# Antibody Fv design against a Pirellulaceae lipoyl-binding domain-containing protein

Target, a lipoyl-binding domain-containing protein from Pirellulaceae (possibly a single domain): MLREDLQPLILPELGLTDILVRTSLWLVPRGSFVREGDRVVEVLAGEVTFDVVSPASGVLCEQHTEEDDIVSEGQILGHIRVGA

Starting Fv, numbered sequentially along each chain: VH: EVQLVESGGGLVQPGGSLRLSCAASGFTIRYYYMNWVRQAPGKGLEWVGEIRYSPDEPTTHYAESVKGRFTISRDDSKNSLYLQMNSLKTEDTAVYYCARIDPYIIPPGYKYLYLGPWGQGTTVTVSS VL: DIVMTQTPLSLSVTPGQPASISCKSSQSVVSNIGKTYLNWVLQKPGQSPQRLIYEASNRASGVPDRFSGSGSGTDFTLKISRVEAEDVGVYYCMQLVDLTTFGQGTKLEIK

The two are predicted to dock like this:
Amino acid sequence: MLREDLQPLILPELGLTDILVRTSLWLVPRGSFVREGDRVVEVLAGEVTFDVVSPASGVLCEQHTEEDDIVSEGQILGHIRVGA
Amino acid sequence: EVQLVESGGGLVQPGGSLRLSCAASGFTIRYYYMNWVRQAPGKGLEWVGEIRYSPDEPTTHYAESVKGRFTISRDDSKNSLYLQMNSLKTEDTAVYYCARIDPYIIPPGYKYLYLGPWGQGTTVTVSS
Amino acid sequence: DIVMTQTPLSLSVTPGQPASISCKSSQSVVSNIGKTYLNWVLQKPGQSPQRLIYEASNRASGVPDRFSGSGSGTDFTLKISRVEAEDVGVYYCMQLVDLTTFGQGTKLEIK
């Protein structure tokens, strides 16, 4: 398996300081096919939501957070299997 | 705030064994591809091996020079990486670094596929 | 294994003059998604390696613009337009497309 066959879904920099970010809702169930750029998981920063998009086309094989889990910029939220 | 701290180095006789540790902070080691790299005194960098995240079982890969003698493992509960070194030879004398592969991702919020950050290293001396 | 070959292995440069380091790979370092996983790192005396160039030509954060990388496929070059005293150390190319392998290193000294 090449390193690229498994792509992490990472919470990007949001430009926010001192605001707790939580997983709000997984928009796609585990095991579903997603395209590059599809919205995959919604996070909540204060009263504002932000959608994390898939970095590649493939299967969302892992979701590492649940609703209300505190998450940080740079954290791996899940994984996309490419070429499976 | 991402840090890697190697430990467990020391003096050991040829044929001996030693286990190195690498404690990670600021990230979850389980989800990353973790590497060992070594540097013999006065010599260049040499890749030793890698443990890769997988949903099923992690996979490990080794340089030919250490295959069959060295084993990489990790303990997710301790957020730590290990290198078990058996049948040590004098040519295994080196500073051993652990390092993380940052995964490549597409904008916005880029990460780039490269080796780093690095720890400060731990020294292994194999000598009679 | 993909073998990385650097030339020269040692380089002595007068301050203010350019320097150029070649790195050749035994196989393509372009991944299945078309990315060139060729990096350059610098190890200054007494320090751990630090990143310098990623994806053949992009400077890592904090790297002065006098450093530039170029090349494609199997043939790569690191250039320093004007060498400064702080640039001394050993420069390694490395590939990340199939496992990881380093070049032999190029020691840069001030003449």

All structures and changes in binding described here are computed predictions, not measurements.

## The site around target Arg3

The first mutant is heavy p.Arg52His + light p.Leu99Phe. Heavy Arg52 in CDR-H2 hydrogen-bonds to the backbone of target Met1 and lies against target Arg3 despite their like charges. The backbone of light Leu99 in CDR-L3 hydrogen-bonds to that same arginine. Predicted affinity decreases, so the starting design remains the incumbent, the best so far. No reliable binding geometry emerges. Histidine would ease the repulsion but may be too short to reach target Met1.

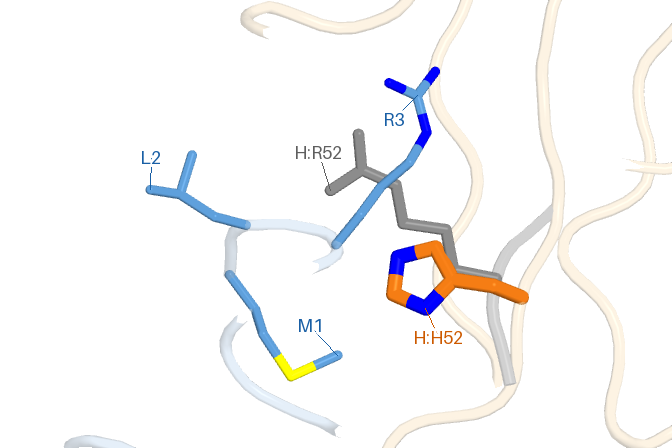
Heavy p.Arg52His is overlaid on the incumbent's pose near target Met1, Leu2 and Arg3, with the old side chain gray, the new one orange and target residues blue. Throughout, dashed lines are the polar contacts of just the one model drawn; the discussion ignores those that don't recur across predictions.

Next is heavy p.Ile101Leu + light p.Leu96Phe. Heavy Ile101 in CDR-H3 only grazes target Arg3, while light Leu96 in CDR-L3 holds it through a backbone hydrogen bond. The pair is predicted to impair binding, and its contacts are uncertain. A backbone bond needs no particular side chain, but a bulkier ring might displace the loop that supplies it.

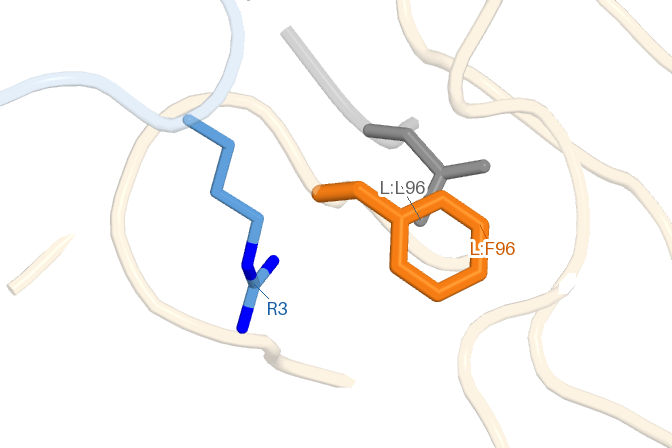
Light p.Leu96Phe is shown beside target Arg3.

Heavy p.Gly109Val + light p.Leu96Phe combines the same replacement beside target Arg3 with one at a CDR-H3 glycine that has no lasting target contact. The result is a predicted loss, with no dependable model of the complex. The phenylalanine common to both mutants is suspect, although it is never tested alone, and valine could also restrict a bend that glycine permits.

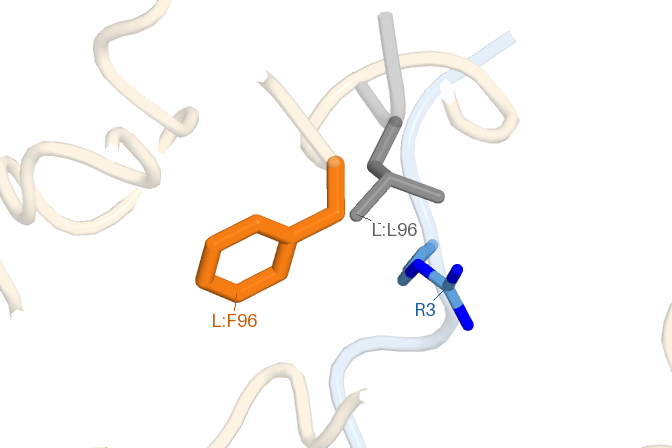
Target Arg3 appears with light p.Leu96Phe in this mutant.

In heavy p.Arg30Gly + p.Glu50Asp, the CDR-H1 arginine has no stable target partner, whereas the CDR-H2 glutamate forms a salt bridge with target Arg3. These replacements are predicted to be harmful, and the Fv cannot be placed with confidence. Aspartate keeps the charge but is one methylene shorter, so the bridge may depend on reach. Glycine may also loosen CDR-H1.

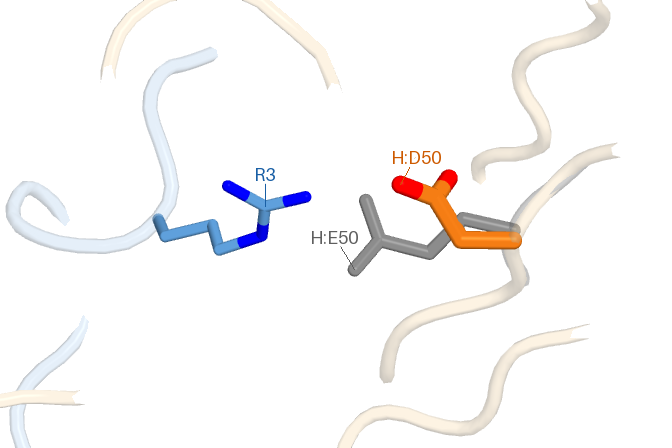
Heavy p.Glu50Asp is superimposed on the incumbent's pose beside target Arg3.

## The patch around target Leu6 and His79

Heavy p.Tyr53Trp + light p.Ser31Met alters a CDR-H2 ring resting on target Leu6 and His79, and a CDR-L1 serine that hydrogen-bonds to target Glu4. Predicted affinity falls, and the new contacts are unresolved. Methionine lacks the hydroxyl that suits a carboxylate, and tryptophan may be too broad for the tyrosine's place.

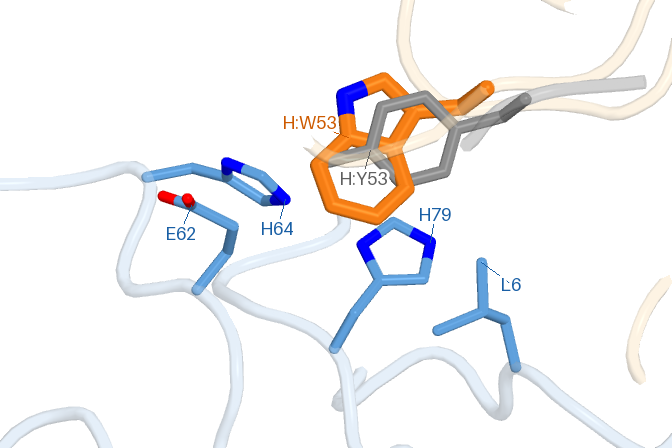
Heavy p.Tyr53Trp is shown among target Leu6, Glu62, His64 and His79.

Heavy p.Tyr31Phe + p.Tyr53Phe removes two hydroxyls. Heavy Tyr31 in CDR-H1 lies against target His64, Ile76 and His79, adjoining the patch covered by heavy Tyr53. The mutant shows a predicted loss and has no well-defined bound position. Since both rings survive, at least one hydroxyl probably matters on this partly polar surface.

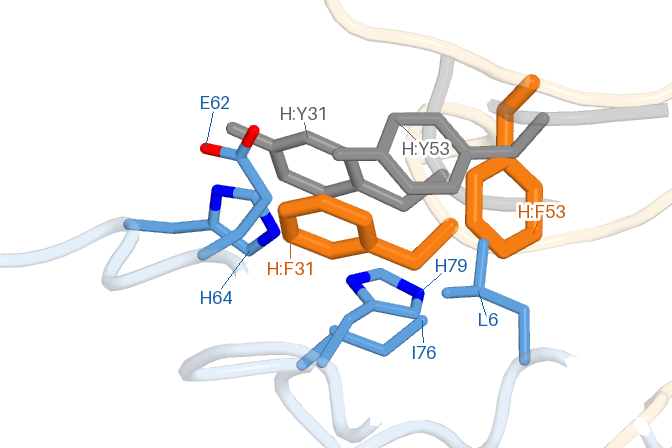
Heavy p.Tyr31Phe + p.Tyr53Phe is laid onto the incumbent's pose with target Leu6, Glu62, His64, Ile76 and His79.

## The heavy-chain loops

Heavy p.Asp56Tyr + p.Ile105Thr changes two peripheral residues. The CDR-H2 aspartate makes no persistent contact, and the CDR-H3 isoleucine just brushes target Pro55. Binding is predicted to be impaired. No trustworthy geometry results, and the sparse original contacts do not explain the loss.

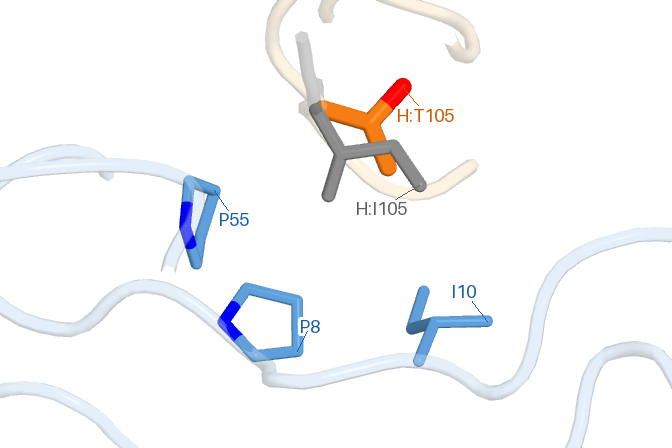
Heavy p.Ile105Thr is overlaid on the incumbent's pose near target Pro8, Ile10 and Pro55.

Neighbors in CDR-H3 change in heavy p.Pro103Asn + p.Tyr104Met. The proline sits against target Pro8, and the tyrosine lightly touches target Gln7. Predicted affinity decreases, leaving the bound arrangement unclear. Exchanging two rings for flexible side chains may cost both loop shape and nonpolar contact.

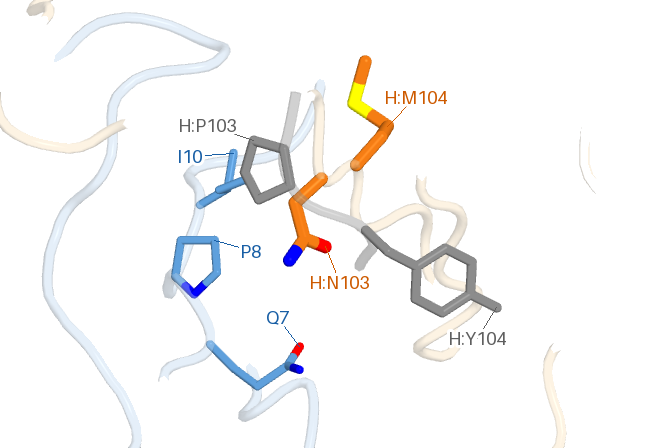
Heavy p.Pro103Asn + p.Tyr104Met is drawn with target Gln7, Pro8 and Ile10.

Heavy p.Pro55Gln + p.Pro103Met replaces a CDR-H2 proline that meets target Leu6 and Glu62, along with the CDR-H3 proline facing target Pro8. This combination is predicted to be harmful, and its contacts cannot be assigned. Polar and nonpolar replacements of heavy Pro103 both accompany losses, which suggests that its rigidity is useful, though each comes with a second change.

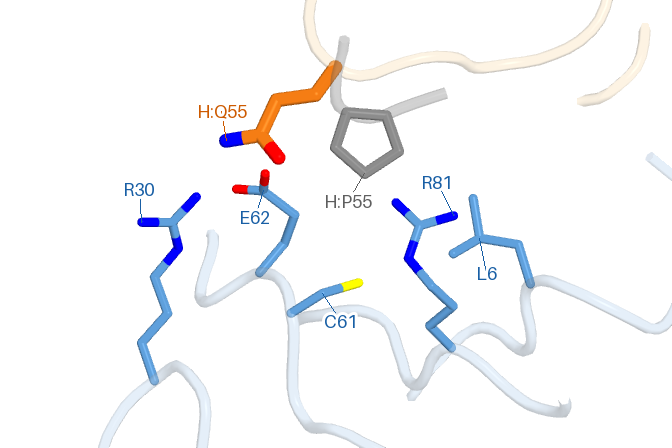
Heavy p.Pro55Gln is set on the incumbent's pose near target Leu6, Glu62 and Arg81.

In heavy p.Tyr32Met + p.Arg52Asp, the CDR-H1 tyrosine covers target Ile76, and the arginine contacts target Met1 and Arg3. The outcome is a predicted loss without a reliable bound structure. Aspartate might attract target Arg3, but like histidine it may sacrifice the long arginine's packing and its bond to the target backbone. Losing the tyrosine ring could also contribute.

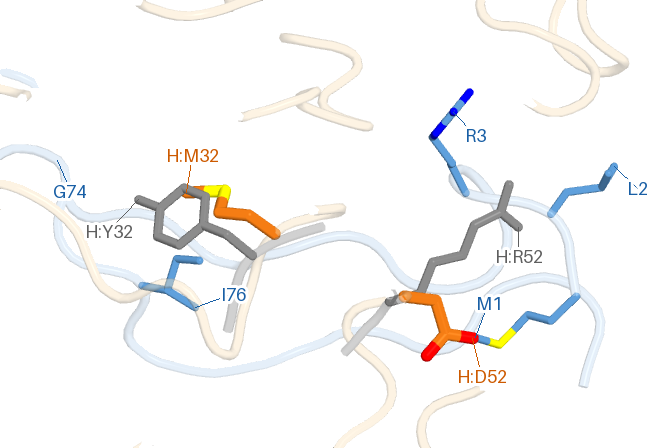
Heavy p.Tyr32Met + p.Arg52Asp is superimposed on the incumbent's pose with target Met1, Leu2, Arg3, Gly74 and Ile76.

## CDR-H3 and the light-chain loops

Heavy p.Tyr112Leu + light p.Ile33Leu replaces a CDR-H3 tyrosine with no sustained target contact and a CDR-L1 isoleucine that leans on target Glu4. Predicted affinity increases greatly, and this mutant becomes the incumbent.

Light Leu33 keeps the contact with target Glu4 and also reaches target Val82, while heavy Leu112 skims target Ile10 and Glu13. Elsewhere, heavy Tyr53, Pro107 and Tyr110 gain packing against target Glu62, Val53 and Phe50, respectively, and heavy Pro55 loses target Leu6. The smaller residue at heavy 112 may let CDR-H3 settle onto a hydrophobic strand, and the altered branching at light 33 may suit the target valine. Neither replacement can be credited alone.

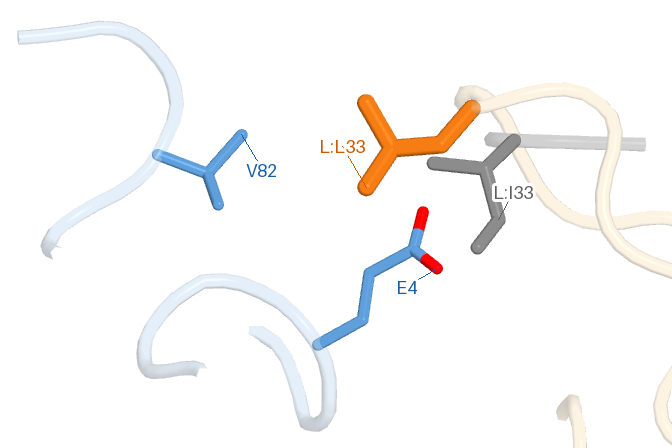
Light p.Ile33Leu is shown with target Glu4 and Val82.

With both leucines carried forward, the next mutant is heavy p.Tyr104Met + light p.Ser31Tyr. Heavy Tyr104 now rests on target Pro8 and Ile10, and light Ser31 still hydrogen-bonds to target Glu4. The pair is predicted to impair binding severely, and no convincing complex emerges. Light position 31 may need a small polar residue, with tyrosine and methionine both too large. At heavy 104, methionine may be a poor substitute for a flat ring.

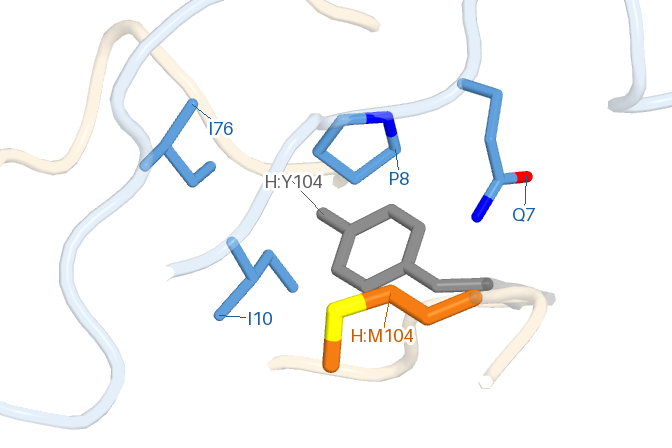
Heavy p.Tyr104Met appears among target Gln7, Pro8, Ile10 and Ile76.

Light p.Tyr37Trp + p.Thr100Pro changes two hydrogen-bonding residues. The CDR-L1 tyrosine bonds to and lies against target Glu4, and the CDR-L3 threonine bonds to target Arg3. The replacements are predicted to be helpful, and both join the leucines in a new incumbent.

Light Trp37 retains a hydrogen bond to target Glu4, plausibly through its ring NH, while light Pro100 lies against target Arg3. The backbone bond to that arginine from light Leu99 disappears, and one from heavy Ile101 appears. Heavy Pro103 adds packing with target Glu4 and a backbone bond to target Gln7. The gain may reflect better seating of CDR-H3, but the two replacements' shares cannot be separated.

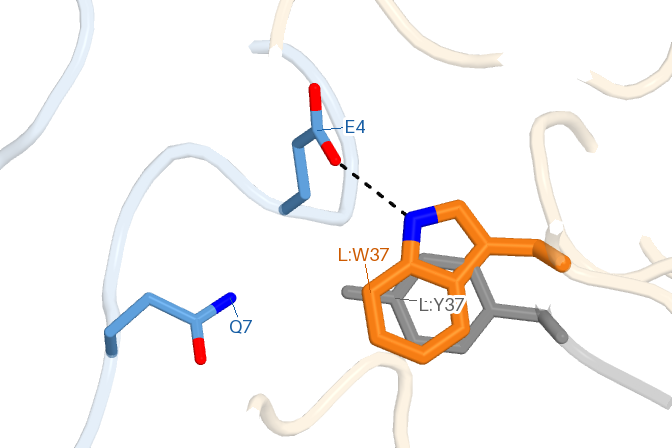
Light p.Tyr37Trp is drawn beside target Glu4 and Gln7.

On this background comes heavy p.Tyr32Trp + light p.Val97Gly. Heavy Tyr32 covers target Ile76 and now hydrogen-bonds to the backbone of target Gly74, while light Val97 in CDR-L3 has only marginal contact with target Arg3. A large predicted loss follows, with the interface unresolved. Tryptophan, like methionine earlier, lacks tyrosine's hydroxyl and may fit less well, and glycine could make CDR-L3 too mobile.

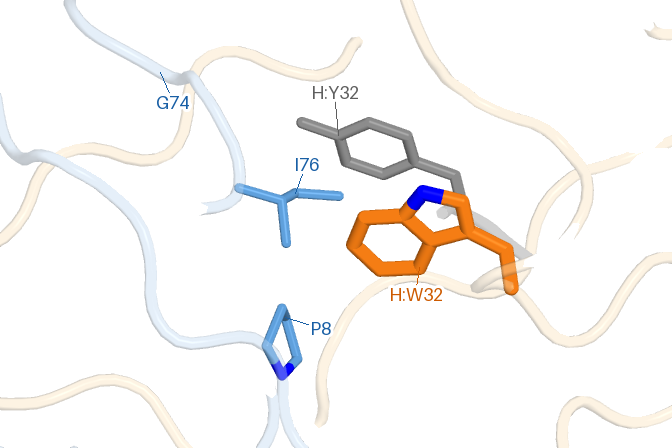
Heavy p.Tyr32Trp is shown near target Pro8, Gly74 and Ile76.

Heavy p.Lys111Phe + light p.Val97Ile enlarges the same valine near target Arg3 and replaces a CDR-H3 lysine that lies along target Glu13, sharing a backbone-to-backbone hydrogen bond with it. Predicted affinity decreases sharply, and the new contacts cannot be established. Phenylalanine removes a positive charge beside an acidic residue and may upset the backbone pairing. Alternatively, light Val97 may help shape its loop, since both smaller and larger replacements accompany losses.

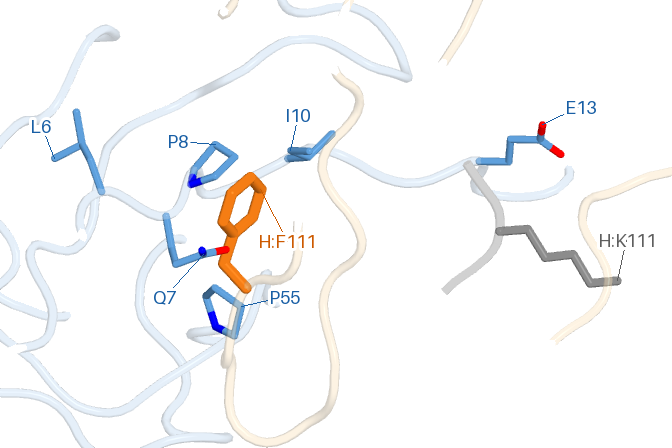
Heavy p.Lys111Phe is overlaid on the incumbent's pose with target residues including Pro8, Ile10 and Glu13.

## The whole interface

The best design carries heavy p.Tyr112Leu + light p.Ile33Leu + light p.Tyr37Trp + light p.Thr100Pro. It is predicted to bind far better than the starting Fv, and its interface is modelled with confidence.

Final Fv: VH: EVQLVESGGGLVQPGGSLRLSCAASGFTIRYYYMNWVRQAPGKGLEWVGEIRYSPDEPTTHYAESVKGRFTISRDDSKNSLYLQMNSLKTEDTAVYYCARIDPYIIPPGYKLLYLGPWGQGTTVTVSS VL: DIVMTQTPLSLSVTPGQPASISCKSSQSVVSNLGKTWLNWVLQKPGQSPQRLIYEASNRASGVPDRFSGSGSGTDFTLKISRVEAEDVGVYYCMQLVDLPTFGQGTKLEIK

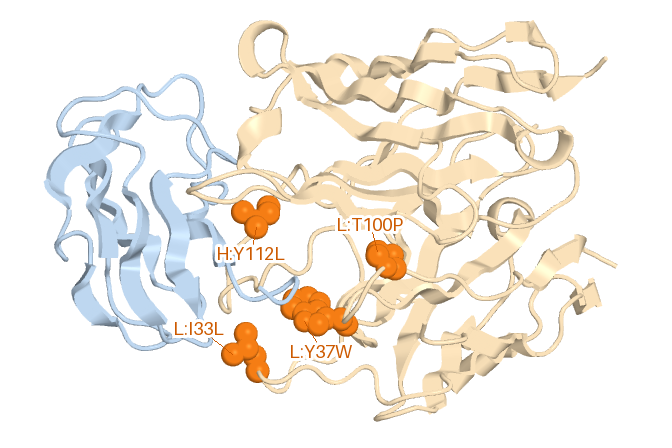
The final complex shows the target in pale blue and the binder in pale orange, with side chains that differ from the start as orange spheres.

The predictions favor a binder that surrounds target Arg3 and Glu4, although paired replacements make each positional preference an inference. Target Arg3 takes a full-length acidic partner in heavy Glu50, packing from heavy Tyr33, heavy Arg52 and light Pro100, and backbone bonds from heavy Ile101 and light Leu96. Target Glu4 suits a small hydrogen-bond donor at light 31 and an aromatic donor at light 37, with leucine at light 33 extending to target Val82.

Beyond this center, the models favor tyrosines at heavy 31, 32 and 53, which cover target Leu6, Ile76 and His79 while hydrogen-bonding to target Glu62, His64 and Gly74. In CDR-H3, heavy Pro107, Tyr110 and Leu112 supply nonpolar surface for target Ile10, Pro12, Phe50 and Val53, and heavy Lys111 pairs with target Glu13.

The predictions argue against shortening heavy Glu50 or Arg52, adding bulk at light 31 or 96, and replacing the tyrosines at heavy 31, 32 and 53. They also favor leaving heavy Pro103, Tyr104 and Lys111 and light Val97 in place.